# Mutating a minibinder against ribosomal protein bL9

The target is bacterial large ribosomal subunit protein bL9: MNQEVILKSPVKGLGAEADMVRVKPGYARNYLFPRGLATPVNASSKRQIESLKKRRQEREVAEAAATQERAAKLGKLALAFELKQAQEGAEKLFGAITATEIAAALAEKGFEVERRDVIVAKAINHVGEHDVTVDLGYSVKVQIKVKVTGNTDENFERPVKSRRPKKTVAAEEPDKKS

The starting minibinder is: SSESLRLTRRFLQEFQRFNQNFQRMGEREARRFMRRMNRILRRLRREGDRDAYRQLRRLLRIMEEIFREQFPDFPQ

All structures and effects on binding described here are computed predictions, not measurements.

Step 1. The starting binder is the parent sequence, and it receives p.Leu12Met/p.Arg24Ile. Leu12, in its first helix, rests against target Val61 and Ala65, while Arg24, in the following loop, forms a salt bridge with target Asp131 and a hydrogen bond to Gln143. With these mutations installed, the binder is predicted to be far inferior, so the parent stays. Met12 lies against target Ala64 and Gln68, and Ile24 finds no lasting partner. The binder shifts, and its Gln16 loses hydrogen bonds to target Gln68 and the Lys141 backbone. Lost polar anchoring is a plausible cause, although either mutation could be responsible.

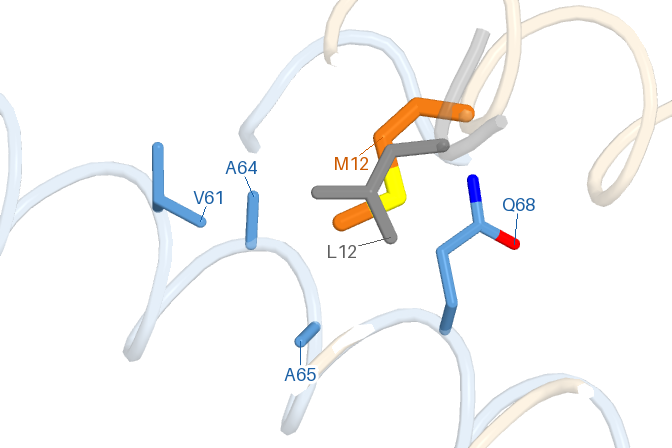
The p.Leu12Met site with target Val61, Ala64, Ala65 and Gln68, showing the old side chain in gray, the new in orange and target residues in blue. These views use one predicted model apiece and draw its polar contacts as dashes; the discussion ignores those that don't recur across predictions.

Step 2. The mutations p.Phe15Met/p.Asn19Thr both fall in the first helix. Phe15 covers target Gln68 and Ala72, and Asn19 hydrogen-bonds to the backbone of both and to the Gln68 side chain. The predicted change in binding is a large decrease, and the parent is kept. The variant cannot be placed reliably on the target, so its contacts are unknown. Threonine branches close to the backbone and lacks asparagine's amide, so it may be unable to make the same bonds.

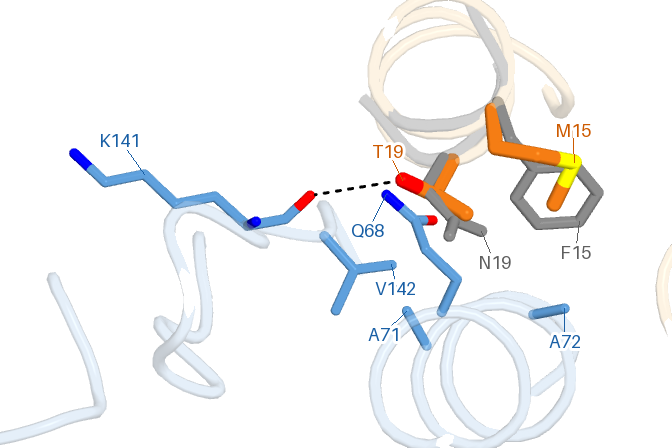
The p.Phe15Met/p.Asn19Thr sites with target Gln68, Ala71, Ala72, Lys141 and Val142.

Step 3. Next comes p.Phe18Gln/p.Phe22Leu. Phe18, in the first helix, only grazes target Ala72, and Phe22, in the loop, lies over target Gly75. Should the binder carry this pair, its affinity is expected to fall steeply, so neither is retained. Again no dependable binding arrangement emerges. Glycine leaves an open patch on a helix that a flat ring can cover, and leucine may cover it less well. Removing two aromatic rings could also disturb the binder's own fold.

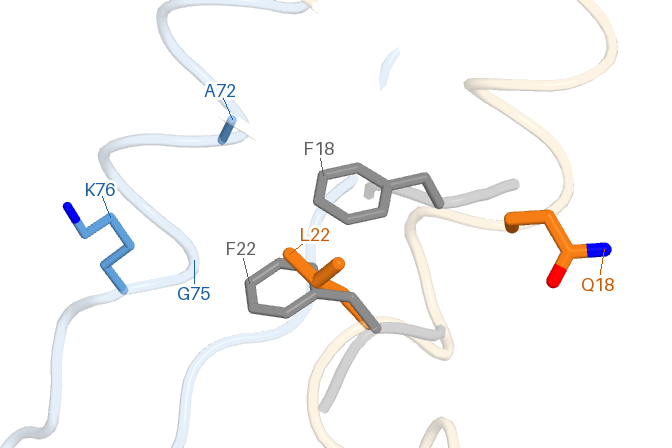
The p.Phe18Gln/p.Phe22Leu variant laid onto the parent's pose, with target Ala72, Gly75 and Lys76.

Step 4. This step tests p.Leu12Asp/p.Gln16Asn. Leu12 sits on the target helix at Val61 and Ala65, while Gln16, a turn further along the binder, links target Gln68 to the strand residues Val140 and Lys141. The pair is predicted to lower affinity sharply, and the parent stands. The model settles on no trustworthy complex. Aspartate would put a charge against a nonpolar patch, and asparagine, one carbon shorter than glutamine, may be unable to span helix and strand.

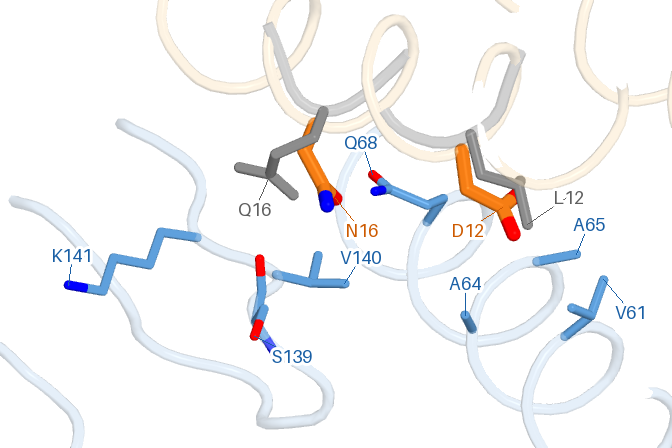
The p.Leu12Asp/p.Gln16Asn variant laid onto the parent's pose, with target Val61, Ala65, Gln68, Val140 and Lys141.

Step 5. In p.Phe15Ala/p.Ile62Thr, the first mutation removes the ring covering target Gln68 and Ala72. The second replaces an isoleucine in the binder's third helix that leans on target Glu69. The variant is predicted to bind better and becomes the parent sequence. Ala15 still touches Gln68, and Thr62 adds a hydrogen bond to Glu69, its hydroxyl being a natural partner for a carboxylate. Binder Asn19 now reaches target Val142, though binder Arg24 loses its bond to target Gln143 and binder Asp51 comes near target Glu58. The new bond and the reduced bulk may both help, but their effects cannot be separated.

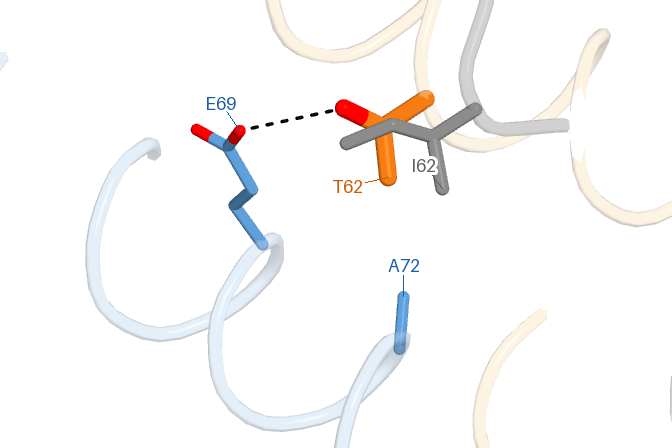
The p.Ile62Thr site with target Glu69 and Ala72.

Step 6. The loop receives p.Phe22Trp/p.Gln23Tyr. Phe22 lies over target Gly75, while Gln23 hydrogen-bonds to the Gly75 backbone and touches target Lys145. This binder is likely to be much looser than the parent, and it is set aside. Trp22 only brushes Gly75 and Lys76, and Tyr23 keeps the Lys145 contact without the hydrogen bond. Binder Arg24 also loses its salt bridge with target Asp131. The larger rings probably keep the loop from seating closely.

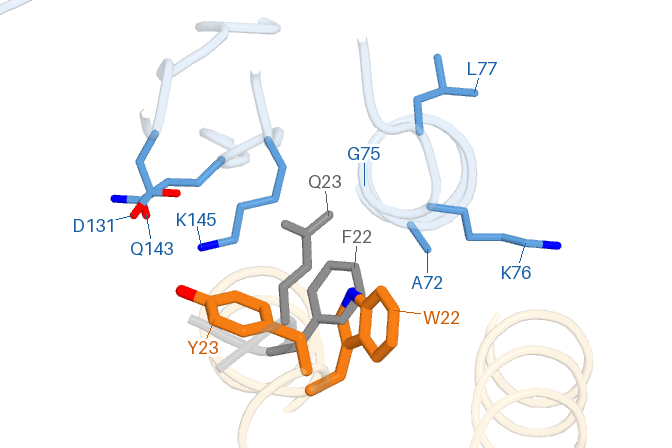
The p.Phe22Trp/p.Gln23Tyr sites with target Gly75, Lys76, Asp131, Gln143 and Lys145.

Step 7. Two charges change in p.Arg24Asp/p.Asp51Val. Arg24 pairs with target Asp131, and Asp51, in the third helix, sits against the similarly charged target Glu58. With both installed, the binder is predicted to be superior, and it becomes the parent sequence. Asp24 forms a salt bridge with target Lys145, despite lying close to the negative Asp131. Val51 keeps the contact with Glu58 without repelling it. The gain may come from the new charge pair, the relieved repulsion, or both.

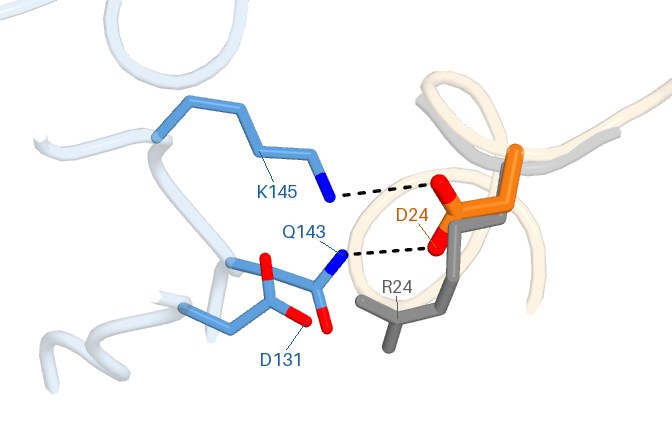
The p.Arg24Asp site with target Asp131, Gln143 and Lys145.

Step 8. The new parent receives p.Leu12Phe/p.Asn19Thr. Leu12 now contacts target Ala64 and Ala65. Asn19 sits among target Ala71, Ala72 and Val142, hydrogen-bonding to Gln68 and Ala72 and, backbone to backbone, to Gln143. The computed change in binding is a decrease, so the parent is unchanged. Phe12 spreads onto target Val61 and Gln68. Thr19 keeps the nonpolar contacts but trades asparagine's bonds for a bond to the target Lys141 backbone. The wider footprint at position 12 apparently does not make up for that exchange, and may carry its own cost.

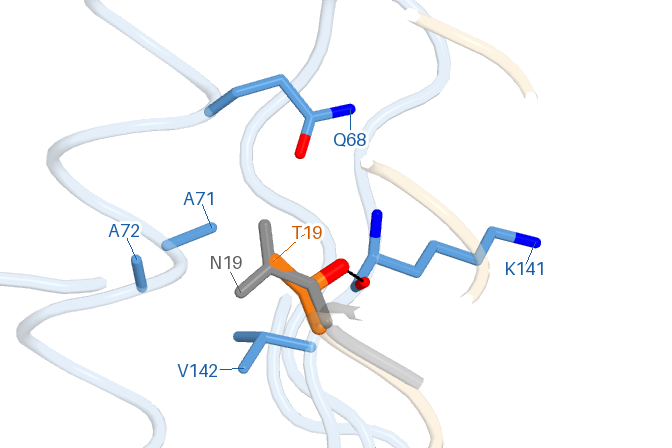
The p.Asn19Thr site with target Gln68, Ala71, Ala72, Lys141 and Val142.

Step 9. The mutations p.Ala15Val/p.Asn19Phe enlarge two residues in the first helix. Ala15 touches target Gln68, and Asn19 sits bonded between the target's helix and strand. Should the binder carry them, its affinity is predicted to drop greatly, and the parent remains. No credible placement on the target is found. A phenyl ring cannot replace the amide's hydrogen bonds and may not fit the space, while valine is less favorable in a helix than alanine.

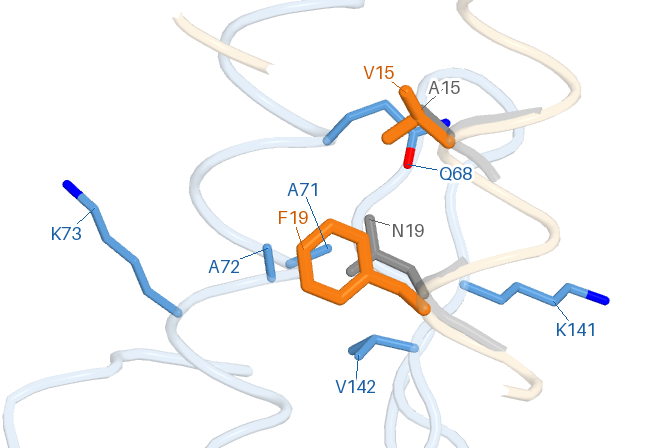
The p.Ala15Val/p.Asn19Phe variant laid onto the parent's pose, with target Gln68, Ala71, Ala72 and Val142.

Step 10. Here the mutations are p.Gln20Phe/p.Met63Ile. Gln20, late in the first helix, touches target Lys141, whereas Met63, in the third helix, has no consistent target partner. The pair leaves predicted affinity about unchanged and is not carried forward. Phe20 nestles among target Gln68, Ala71, Ala72, Val140 and Val142, and Ile63 skims Ala72. Meanwhile binder Ala15 leaves target Gln68, and binder Gln16 loses Val140 and its bond to the Lys141 backbone. The new nonpolar contacts seem to replace existing interactions rather than add to them.

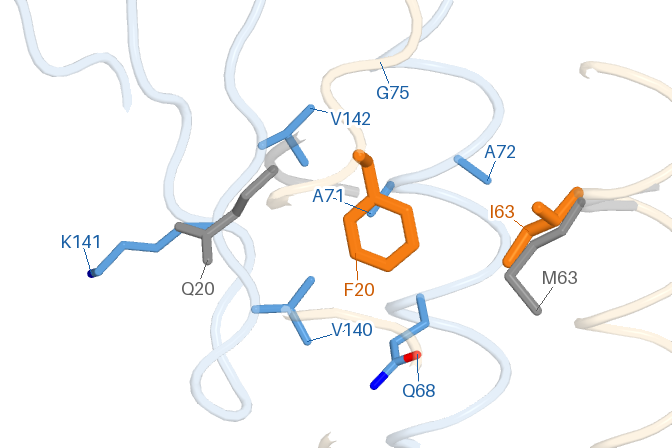
The p.Gln20Phe/p.Met63Ile sites, with the parent laid onto the new pose, beside target Gln68, Ala71, Ala72, Val140 and Val142.

Step 11. In p.Leu12Phe/p.Gln55Pro, the outgoing Leu12 contacts target Ala64 and Ala65, and Gln55, in the third helix, contacts target Ala62. The variant is modelled as binding worse, and the parent is retained. Phe12 adds target Gln68 and Pro55 still meets Ala62, but binder Thr8 and Gln20 lose touch with target Val61 and Lys141, respectively. These modest changes do not clearly explain the result. Proline, which lacks a backbone hydrogen to donate, may strain the helix, or the ring may nudge the binder out of place.

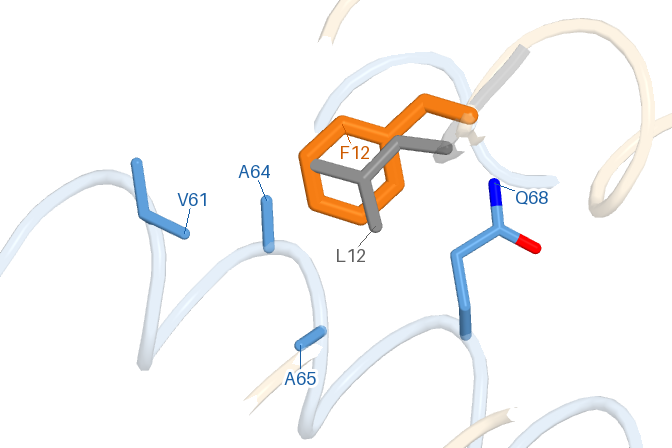
The p.Leu12Phe site with target Val61, Ala64, Ala65 and Gln68.

Step 12. This step combines p.Asn19Thr/p.Asp24Arg. Asn19 bonds to target Gln68, Ala72 and Gln143, and Asp24 pairs with target Lys145. The binder is likely to be far looser than the parent, so both are dropped. Thr19 keeps only contacts with target Ala71 and Val142, and the restored Arg24 does not regain its earlier salt bridge. Binder Gln16 slips from target Val140 and Lys141 to the Ser139 backbone. The binder appears to lose much of its hold on the target's strand.

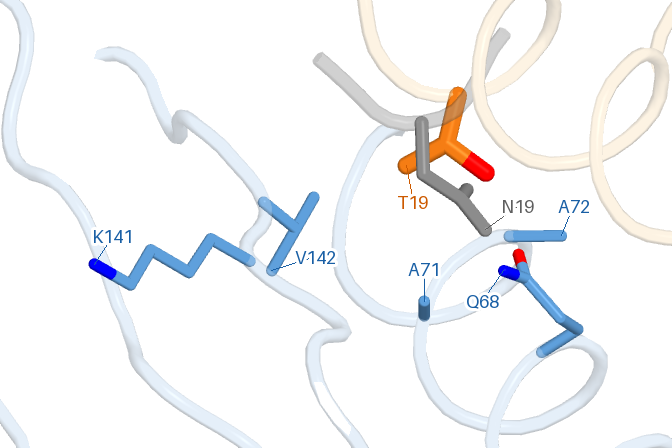
The p.Asn19Thr site with target Gln68, Ala71, Ala72, Lys141 and Val142.

Step 13. Two earlier mutations meet in p.Asn19Thr/p.Gln55Pro, replacing the asparagine bonded to target Gln68, Ala72 and Gln143 and the glutamine beside target Ala62. With them installed, the binder is expected to be greatly inferior, and the parent holds. Pro55 keeps the Ala62 contact, but Thr19 makes no hydrogen bonds to the target, and binder Gln16 loses its bonds to Gln68 and Lys141. Every variant with Thr19 has fared worse, whatever its companion mutation. That points to a need for asparagine here, although it is never changed alone.

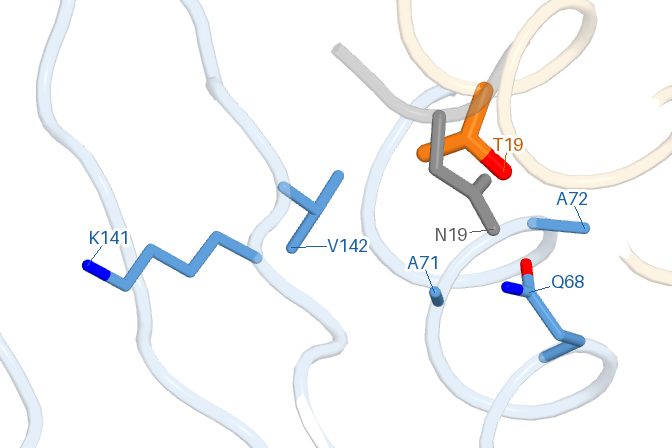
The p.Asn19Thr site beside target Gln68, Ala71, Ala72, Lys141 and Val142.

Step 14. The mutations p.Gln23Gly/p.Asp24Ser trim the loop. Gln23 bonds to the backbones of target Gly75 and Gln143 and touches Lys145, which is also the salt-bridge partner of Asp24. Predicted binding decreases, so the parent stays. Neither new residue holds a contact with the target, and binder Gln16 parts from target Val140 and Lys141. These small residues probably lack the reach and charge to secure the loop, and glycine may also make it more flexible.

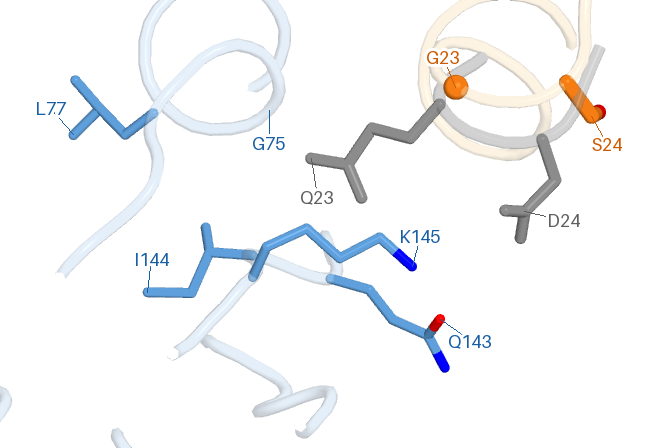
The p.Gln23Gly/p.Asp24Ser sites with target Gly75, Gln143 and Lys145.

Step 15. In p.Asp24Met/p.Leu59Asn, the outgoing Asp24 pairs with target Lys145, and Leu59, in the third helix, rests against target Gln68 and Glu69. Should the binder carry both, its affinity is expected to fall, and the parent is kept. Met24 finds no stable partner. Asn59 hydrogen-bonds to Glu69 and the target Ala65 backbone, but binder Gln16 loses its bond to target Gln68, and binder Asn19 its bond to that residue's backbone. The new polar contacts seem not to repay these losses and the missing salt bridge.

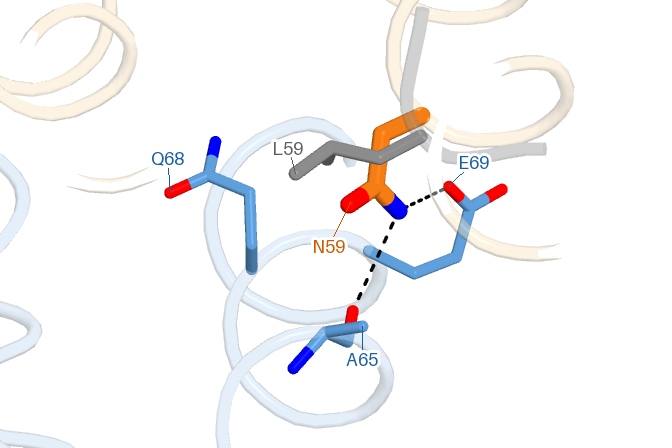
The p.Leu59Asn site with target Ala65, Gln68 and Glu69.

The best design overall comes from step 7 and carries p.Phe15Ala/p.Arg24Asp/p.Asp51Val/p.Ile62Thr. It is predicted to bind better than the starting binder, with a confidently modelled interface.

Its sequence is: SSESLRLTRRFLQEAQRFNQNFQDMGEREARRFMRRMNRILRRLRREGDRVAYRQLRRLLRTMEEIFREQFPDFPQ

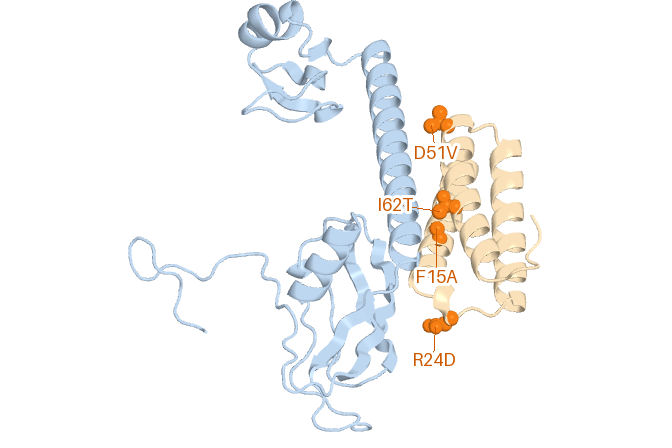
The final complex, with the target in pale blue, the binder in pale orange and the side chains that differ from the start as orange spheres.

The predictions favor a binder that lies along the target helix from Gln57 to Lys76 while also gripping the strand from Val140 to Lys145. Amide side chains appear central: binder Gln16 and Asn19 link target Gln68 to that strand, and Gln23 bonds to the backbones of target Gly75 and Gln143. Nonpolar residues complete the fit, with binder Leu12 on target Ala64 and Ala65, a small Ala15 and Leu59 beside Gln68, and Phe22 over Gly75.

The favored designs also complement the target's charges. Binder Asp24 pairs with target Lys145, and a neutral Val51 sits beside target Glu58. Binder Arg58 and Thr62 engage target Glu69, while the binder's own Glu69 pairs with target Lys76.

The predictions argue against replacing Asn19, shortening Gln16, putting charge or extra bulk at position 12, crowding or trimming the loop, and placing proline in the third helix. Because mutations always come in pairs, each single-position preference remains an inference. Added contacts bring no predicted gain in the variants where the hydrogen bonds around target Gln68 and Lys141 are lost.